A phenylalanine on a loop, with an aspartate close by on either side, marks this site on a bacterial isochorismatase family protein. The binder is an antibody Fv, numbered sequentially along each chain. All structures and outcomes here come from prediction, and none from measurement.

Target sequence: MMAATKSDISVWFERGAALGATHMIVVCDTFDHEDYPVFVKPEQSSRDVAAEYDGKNMQRIMEVYDLRIDKAAQLAERRVFNY

Starting design: VH: EVQLVESGGGLVQPGGSLRLSCAASGFFFNNLIINWVRQAPGKGLEWVGEINNLGGSITTHYAESVKGRFTISRDDSKNSLYLQMNSLKTEDTAVYYCARKRLPPNLSSLGFNGLGPWGQGTTVTVSS VL: DIVMTQTPLSLSVTPGQPASISCKSSQSVKDSDGFTPLNWVLQKPGQSPQRLIYEAFIKYSGVPDRFSGSGSGTDFTLKISRVEAEDVGVYYCMQNLELVTFGQGTKLEIK

The predicted pose of the binder on its target:
């Protein structure tokens, strides 16, 4: 399985929230098809952080989660872009 | 999945030179971070150096044991990276791997930076 | 350079039993943003290295759930809850905070 599961995303969500991040950007590395989380700190812009990855170094933005709001509602959606 | 393939290994005498290549099928190296790692016979992994050209700027870093003797370079037109090894010593005998490092282009955000995927390796033997 | 020290250097385990490998760094492996670029890599016999864990505890895709990483600062641990025959090989910890350095490796064998 190359893509992250909802279970993976759920675990990452809780870790990011516990670390005090405001957002989690799920990035796909198209070189090896591995999805991974990038956590946004409160002093950072989620859009600016995402822009550092999107279309660069073979990376694509897959989803953006707002760790400050309802986790279950976001996980229930097919795709999430809550910058 | 993209594969990294190392080549150019061989037998060389101490004091000699050899150029290794690292190639990726289907992708250009101009936006990748690549590391060279070696493993002497029966020994552990030893980092050799890296080349980073994110954001259009090229930087290289080397382990102290090879600094001044080894040079990492790239030819984006051929989608290849090279490890030029000069003034070779018997201690440089090893299998040489290239491996990708996942970092954001600008290194200004929180990225996860493990090495991999790895190539299959190419063997360099430095012997009289 | 940040020196990574692994213990034990060799480990022989009965199938189904747990295994634990320690990795200690000479300096804190924590970047300015609070993340820990500490990785675990496996080299199976006759193969190239393969990645297992990054950020001290996050498994790469396809890594079995029996593997887990933990630790922070200078002390890190890789655990295998129930060792299987396919887990044989040499395990390396690796830091990528200041360039890259590897531990000496821990050879895992089956009794």
């Amino acid at each position: 399985m190359m893509a992250a599961t909802k279970s993976d995303i759920s675990v990452w969500f809780e870790r990011g929230a516990a670390l005090g991040a405001t957002h989690m950007i799920v990035v796909c590395d198209t070189f090896d098809h591995e999805d991974y989380p990038v956590f946004v700190k409160p002093e950072q812009s989620s859009r600016d952080v995402a822009a550092e990855y999107d279309g660069k170094n073979m990376q694509r933005i897959m989803e953006v989660y707002d760790l400050r709001i309802d986790k279950a509602a976001q996980l229930a959606e097919r795709r999430v872009f809550n910058y | 999945e993209v594969q990294l393939v190392e080549s150019g290994g061989g037998l060389v005498q101490p004091g000699g030179s050899l150029r290794l290549s690292c190639a990726a099928s289907g992708f250009f190296f101009n936006n990748l971070i690549i590391n060279w790692v070696r493993q002497a016979p029966g020994k552990g992994l030893e980092w050799v150096g890296e080349i980073n050209n994110l954001g259009g700027s090229i930087t290289t870093h080397y382990a102290e044991s090879v600094k001044g003797r080894f040079t990492i370079s790239r030819d984006d037109s051929k989608n290849s990276l090279y490890l030029q090894m000069n003034s070779l010593k018997t201690e440089d005998t090893a299998v040489y791997y290239c491996a990708r490092k996942r970092l954001p282009p600008n290194l200004s955000s929180l990225g996860f930076n493990g090495l991999g995927p790895w190539g299959q390796g190419t063997t360099v033997t430095v012997s009289s | 350079d940040i020196v990574m020290t692994q213990t034990p250097l060799s480990l022989s385990v009965t199938p189904g039993q747990p295994a634990s490998i320690s990795c200690k760094s000479s300096q804190s492996v924590k970047d300015s943003d609070g993340f820990t670029p500490l990785n675990w890599v496996l080299q199976k016999p006759g193969q190239s290295p393969q990645r297992l864990i990054y950020e001290a505890f996050i498994k790469y895709s396809g890594v079995p759930d029996r593997f887990s990483g933990s630790g922070s600062g200078t002390d890190f641990t890789l655990k295998i809850s129930r060792v299987e025959a396919e887990d044989v090989g040499v395990y390396y910890c690796m830091q990528n905070l200041e360039l890259v350095t590897f531990g000496q490796g821990t050879k895992l064998e089956i009794k």

That phenylalanine is target Phe31. In the starting design, the first baseline, it touches heavy Val2, Leu4, Leu32, Arg100 and Pro117.

What does heavy Leu107 to Phe, in CDR-H3, do?

Result: Predicted binding is about the same, so the baseline stays. Leucine has no steady contact, whereas the ring rests against target Lys41. Light Asp33 stops packing against that lysine, which may offset the gain.

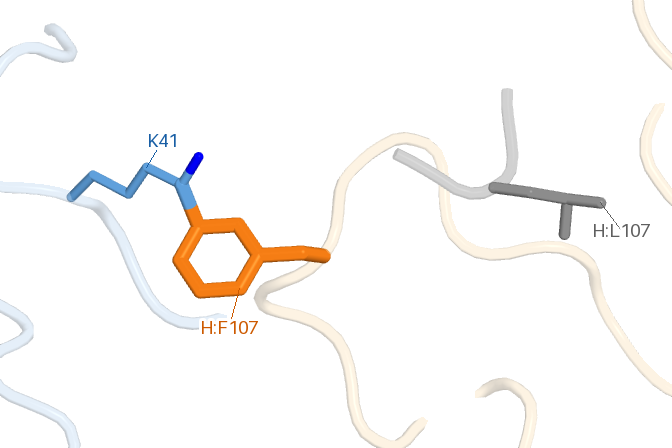
Heavy Leu107 to Phe beside target Lys41, with the old side chain gray, the new one orange and the target blue. Here and below, any dashes link polar atoms that lie close in one sampled model; some don't hold up in repeat predictions, and the text doesn't count them.

How does a CDR-H3 mutant with heavy Arg100 to Tyr and Pro104 to Leu fare?

Result: Computed binding goes up, and both mutations enter the baseline. Tyrosine replaces a salt bridge to target Asp29 with a hydrogen bond and packing, while still touching Phe31. Leucine reaches target Tyr36, where proline only grazes Tyr53. Either change could supply the better fit.

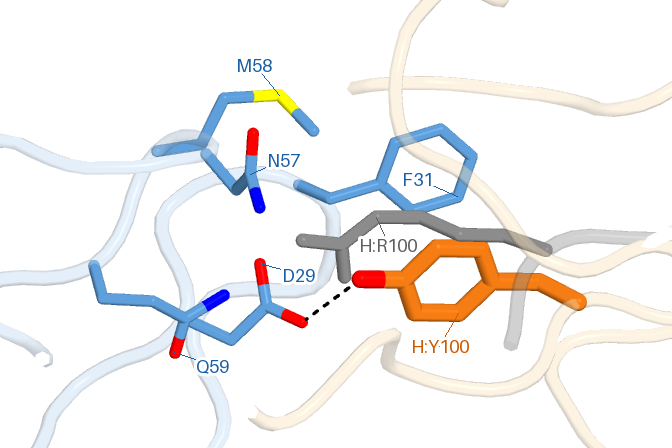
Heavy Arg100 to Tyr among target Asp29, Phe31 and Met58.

What follows from light Phe35 to Tyr in CDR-L1 and Phe57 to Asp in CDR-L2?

Result: Predicted binding is stronger, and both are carried forward. Aspartate exchanges packing against target Val11 and Arg15 for a salt bridge to Arg15. Tyrosine keeps target Phe39 but loses Leu19. Charge pairing is a plausible cause, though the mutations are not separated, and the heavy Leu103 backbone also gains a hydrogen bond to target Asn57.

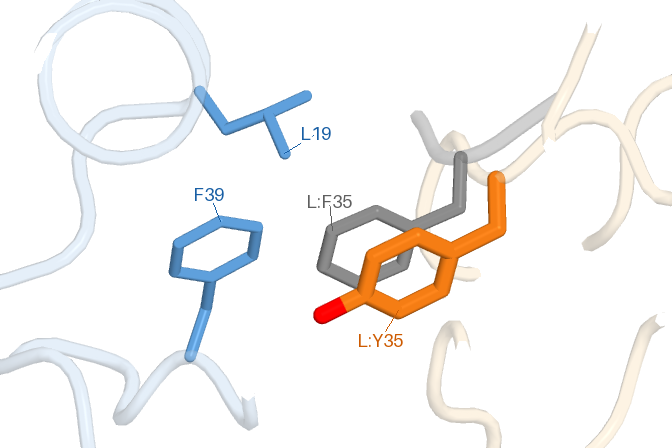
Light Phe35 to Tyr near target Leu19 and Phe39.

What if heavy Arg102 to Asn is combined with Pro105 to Asn in CDR-H3?

Result: The predicted effect is strongly negative. In the baseline, arginine forms salt bridges with target Asp29 and Asp32, and proline lies against Glu52 and Tyr53. The mutant cannot be placed reliably, so blaming lost charge or lost loop rigidity remains an inference.

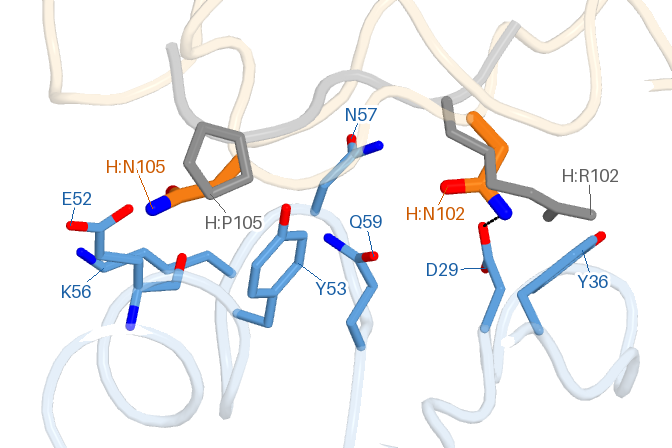
Heavy Arg102 to Asn and Pro105 to Asn, with target Asp29, Tyr36, Glu52 and Tyr53.

How do heavy Pro117 to Met, in CDR-H3, and light Asp57 to Gln affect binding?

Result: Computed binding goes down sharply. Methionine retains proline's contacts with target Phe31 and Asp32, but neutral glutamine loses the salt bridge to Arg15. That loss, the removal of proline's backbone constraint, or both may be responsible.

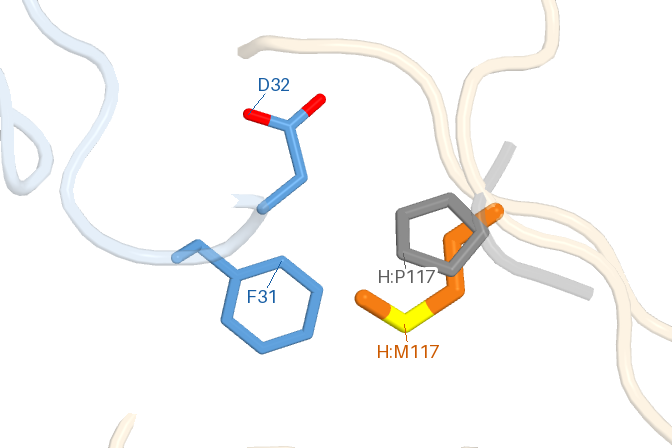
Heavy Pro117 to Met beside target Phe31 and Asp32.

What about heavy Pro117 to Trp alone?

Result: This mutation is predicted to impair binding severely, and no dependable complex emerges. The compact proline sits against target Phe31 and Asp32, where there is probably too little room for an indole.

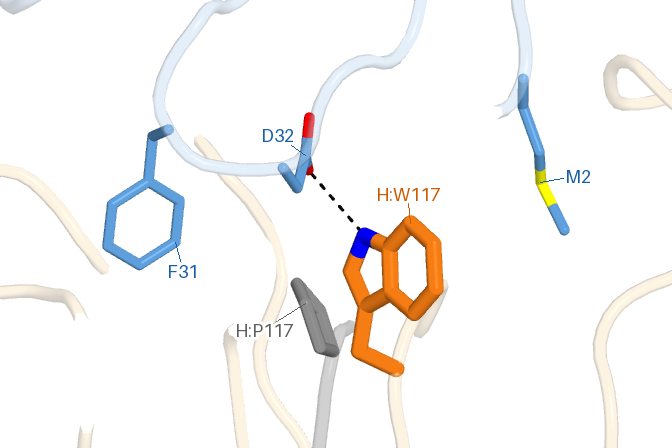
Heavy Pro117 to Trp with target Met2, Phe31 and Asp32.

What happens with heavy Arg102 to Lys plus Ser109 to Glu, both in CDR-H3?

Result: Predicted binding is far weaker, with the docking left uncertain. Lysine keeps the charge but may not span target Asp29 and Asp32 as arginine's broad guanidinium does. Serine has no stable contact in the baseline, yet adding an acid near an acidic surface could also hurt.

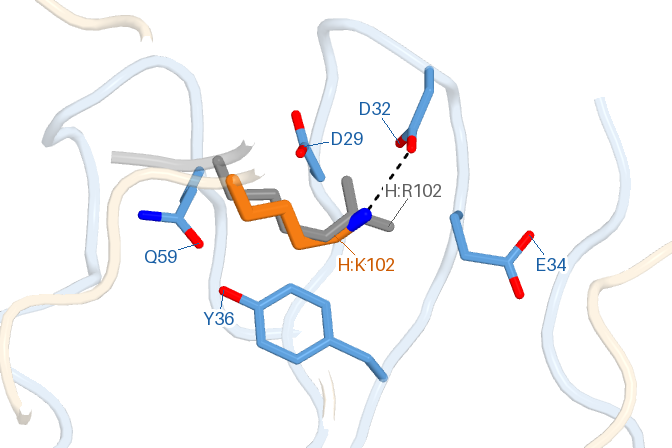
Heavy Arg102 to Lys among target Asp29, Asp32, Glu34 and Tyr36.

How does light Ser61 to Arg, in CDR-L2, compare with the baseline?

Result: The predicted effect is negative. Serine holds target Glu34 through backbone and side-chain hydrogen bonds. Arginine gives these up and bonds to the backbone of target Met1, while light Tyr60 also loses Glu34. A short polar residue seems to suit this glutamate better than a long cation.

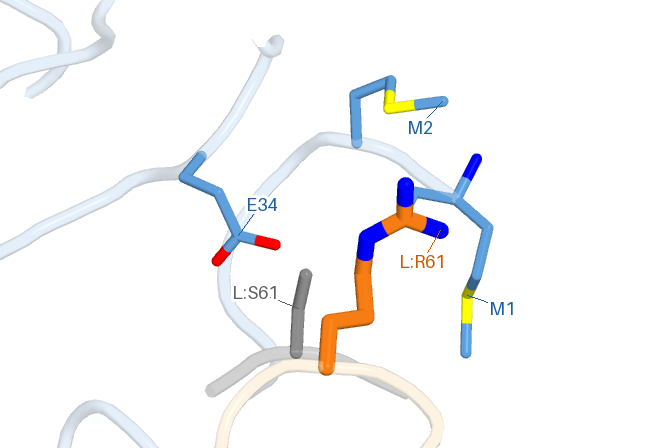
Light Ser61 to Arg with target Met1, Met2 and Glu34.

What is the effect of heavy Gly116 to Trp in CDR-H3?

Result: Computed binding goes down steeply, and the mutant has no trustworthy placement. Glycine only brushes target Asp32, so lost contacts explain little. The loop may need its small size or backbone freedom.

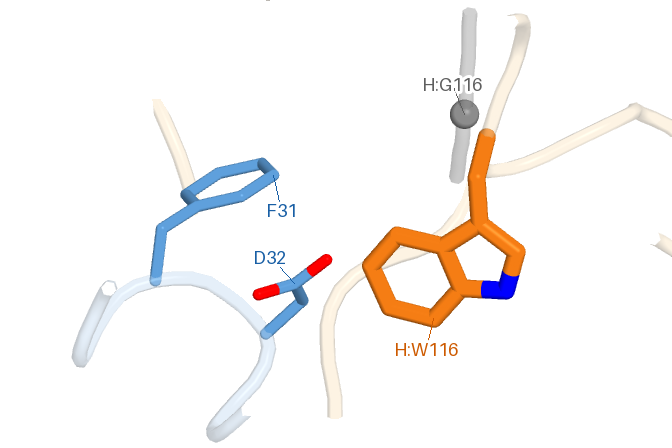
Heavy Gly116 to Trp near target Phe31 and Asp32.

Where does heavy Pro105 to Gly, with light Asp33 to Ala in CDR-L1, lead?

Result: The pair is predicted to weaken binding. Glycine gives up proline's packing against target Glu52 and Tyr53. Alanine offers target Lys41 a backbone hydrogen bond in place of aspartate's salt bridge. Either loss could matter.

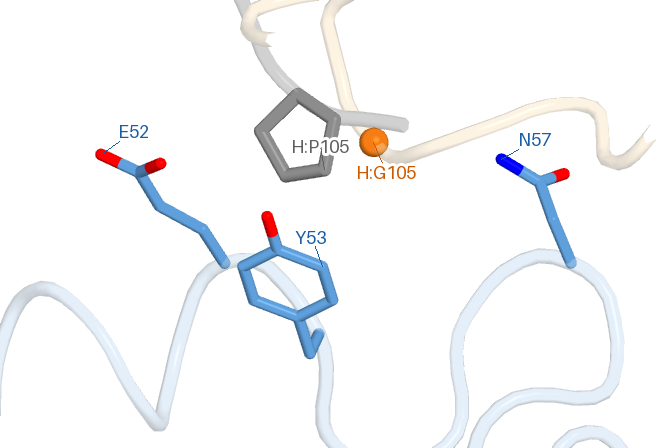
Heavy Pro105 to Gly with target Glu52, Tyr53 and Asn57.

What comes of pairing heavy Pro117 to Tyr with light Ser61 to Tyr?

Result: Predicted binding is much weaker, and the complex is unresolved. Large rings replace the small residues that meet target Phe31 and Asp32, and Glu34, respectively. Crowding would fit the earlier mutants at both positions.

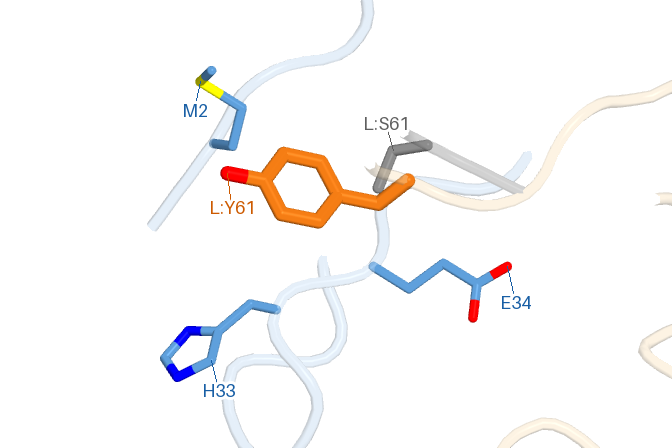
Light Ser61 to Tyr near target Met2, His33 and Glu34.

What does light Tyr60 to Phe, in CDR-L2, change?

Result: The predicted effect is roughly neutral, and the baseline keeps tyrosine. Either ring lies against target Glu34, suggesting that the hydroxyl adds little.

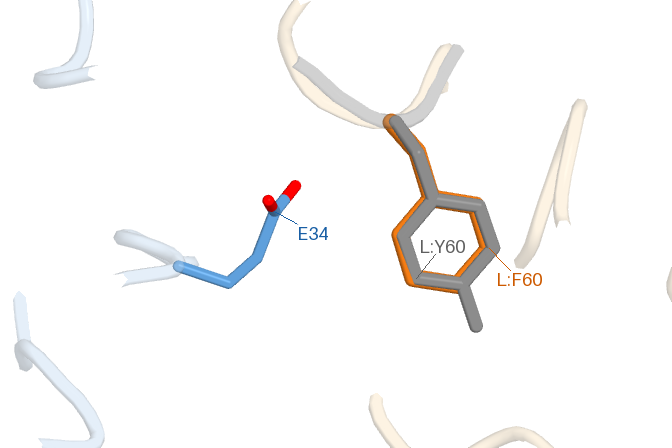
Light Tyr60 to Phe beside target Glu34.

How does heavy Leu104 to Tyr fare alongside Leu107 to Gly?

Result: Computed binding goes down. Tyrosine packs against target Tyr36 and Tyr53, which leucine only skims. However, glycine loses faint contacts with target Gln44, Val49 and Glu52, and heavy Leu103 stops packing against target Asn57. A looser or displaced loop might outweigh the added packing.

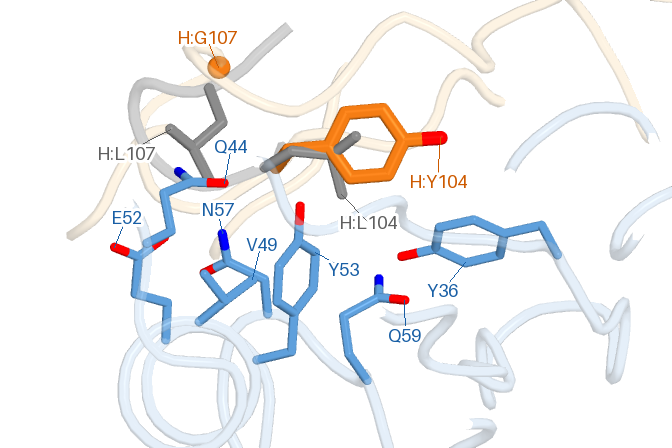
Heavy Leu104 to Tyr and Leu107 to Gly, with target Tyr36, Gln44, Glu52 and Tyr53.

And if heavy Leu104 to Tyr comes with Arg102 to Asn?

Result: The combination is predicted to impair binding greatly, leaving no reliable docking. Asparagine cannot reproduce the salt bridges to target Asp29 and Asp32. Every mutant lacking this arginine fares similarly, which implicates it, although it is never changed alone.

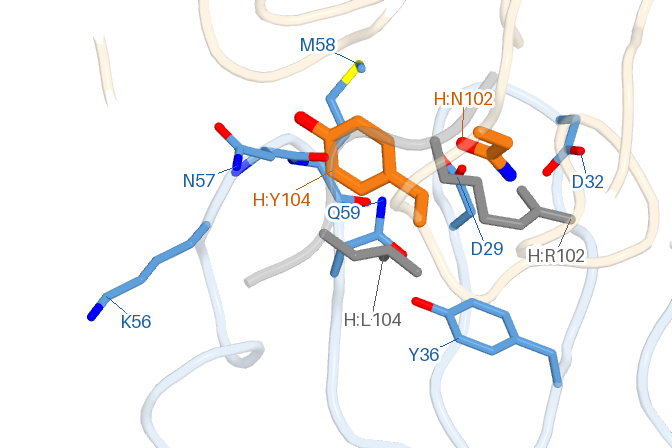
Heavy Arg102 to Asn and Leu104 to Tyr, overlaid on the baseline pose, with target Asp29, Asp32 and Tyr36.

What happens with light Ile58 to Leu in CDR-L2?

Result: The predicted effect is positive, and this mutant becomes the baseline. Isoleucine makes only glancing contact with target Trp12 and Arg15, as does leucine, which also brushes Val11. The contacts do not explain the gain.

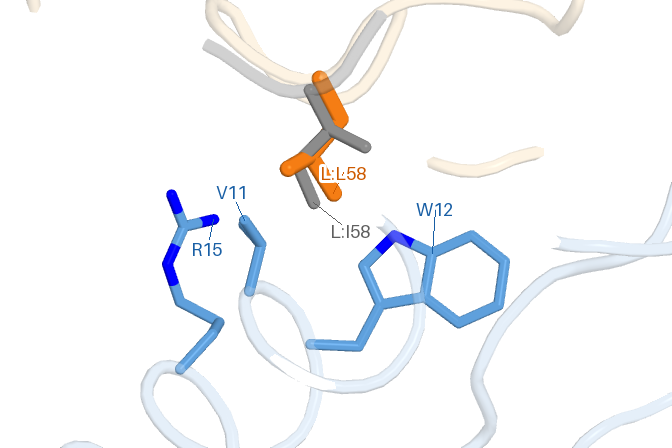
Light Ile58 to Leu near target Val11, Trp12 and Arg15.

What does heavy Tyr100 to Phe change?

Result: Predicted binding is far weaker. Without the hydroxyl, the hydrogen bond to target Asp29 disappears, and the ring keeps Phe31 but leaves Asp29 and Met58. The binder shifts, and heavy Arg102 loses its salt bridge to target Asp32. The hydroxyl appears to hold this region in register.

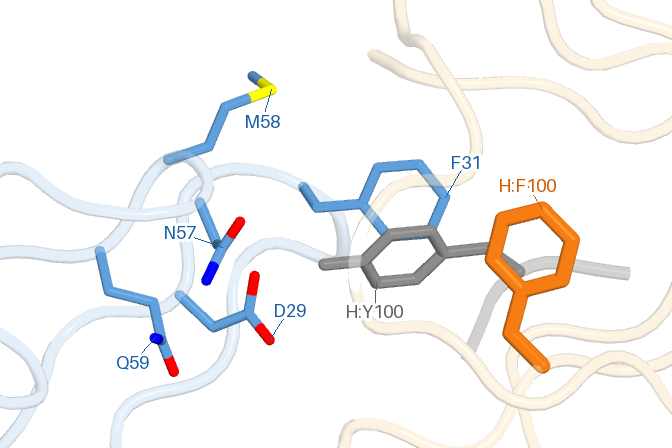
Heavy Tyr100 to Phe among target Asp29, Phe31 and Met58.

How does heavy Pro105 to Met compare?

Result: It is predicted to weaken binding. Methionine keeps target Tyr53 but loses Glu52, and heavy Leu103 loses its hydrogen bond and packing with target Asn57. New contacts elsewhere do not compensate. As the other replacements also suggest, proline probably shapes the loop.

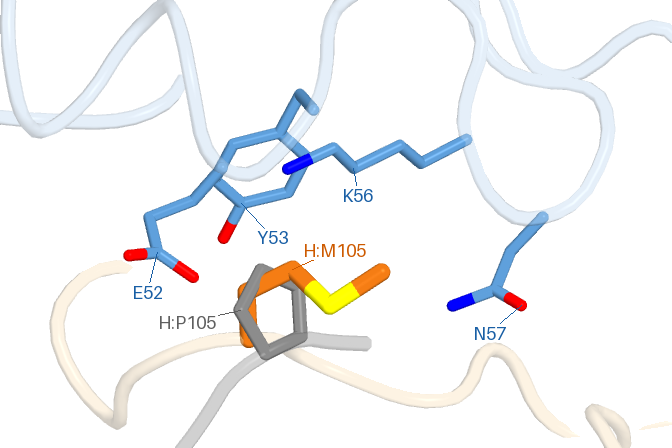
Heavy Pro105 to Met with target Glu52, Tyr53 and Asn57.

The best design carries heavy Arg100 to Tyr and Pro104 to Leu, with light Phe35 to Tyr, Phe57 to Asp and Ile58 to Leu. Its predicted binding is far stronger than the starting design's, and its interface is modelled with confidence.

Final design: VH: EVQLVESGGGLVQPGGSLRLSCAASGFFFNNLIINWVRQAPGKGLEWVGEINNLGGSITTHYAESVKGRFTISRDDSKNSLYLQMNSLKTEDTAVYYCAYKRLLPNLSSLGFNGLGPWGQGTTVTVSS VL: DIVMTQTPLSLSVTPGQPASISCKSSQSVKDSDGYTPLNWVLQKPGQSPQRLIYEADLKYSGVPDRFSGSGSGTDFTLKISRVEAEDVGVYYCMQNLELVTFGQGTKLEIK

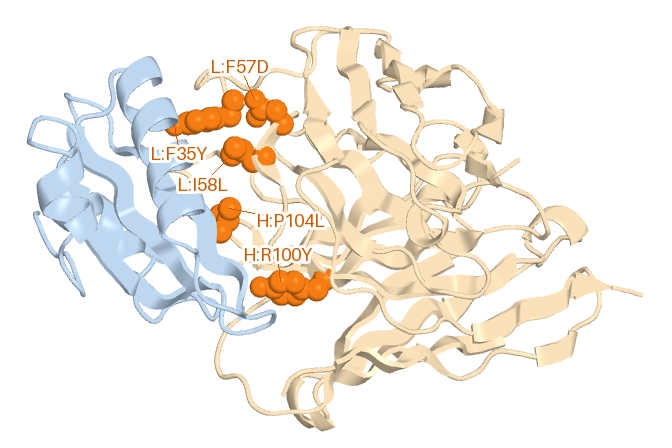
The final complex, with the target pale blue, the binder pale orange and the mutated side chains as orange spheres.

The predictions favor a binder that surrounds target Phe31 with nonpolar side chains, here heavy Val2, Leu4, Leu32 and Pro117, while satisfying the nearby acids. Heavy position 100 wants tyrosine, with its hydroxyl on target Asp29. Arginine appears preferred at heavy 102, bridging target Asp29 and Asp32, and light Arg51 also pairs with the latter. Target Glu34 is best served by a small hydrogen-bonding residue at light 61, beside either tested ring at light 60.

Farther out, the favored design sets light Asp33 and Asp57 against target Lys41 and Arg15. Heavy Leu104, Pro105 and Phe112, with light Tyr35, cover the target's aromatic Tyr36, Phe39 and Tyr53, and leucine is preferred to isoleucine at light 58. The predictions argue against bulk at heavy 116, heavy 117 or light 61, against replacing heavy Pro105, and, less certainly because those mutations come in pairs, against neutralizing the final design's salt bridges.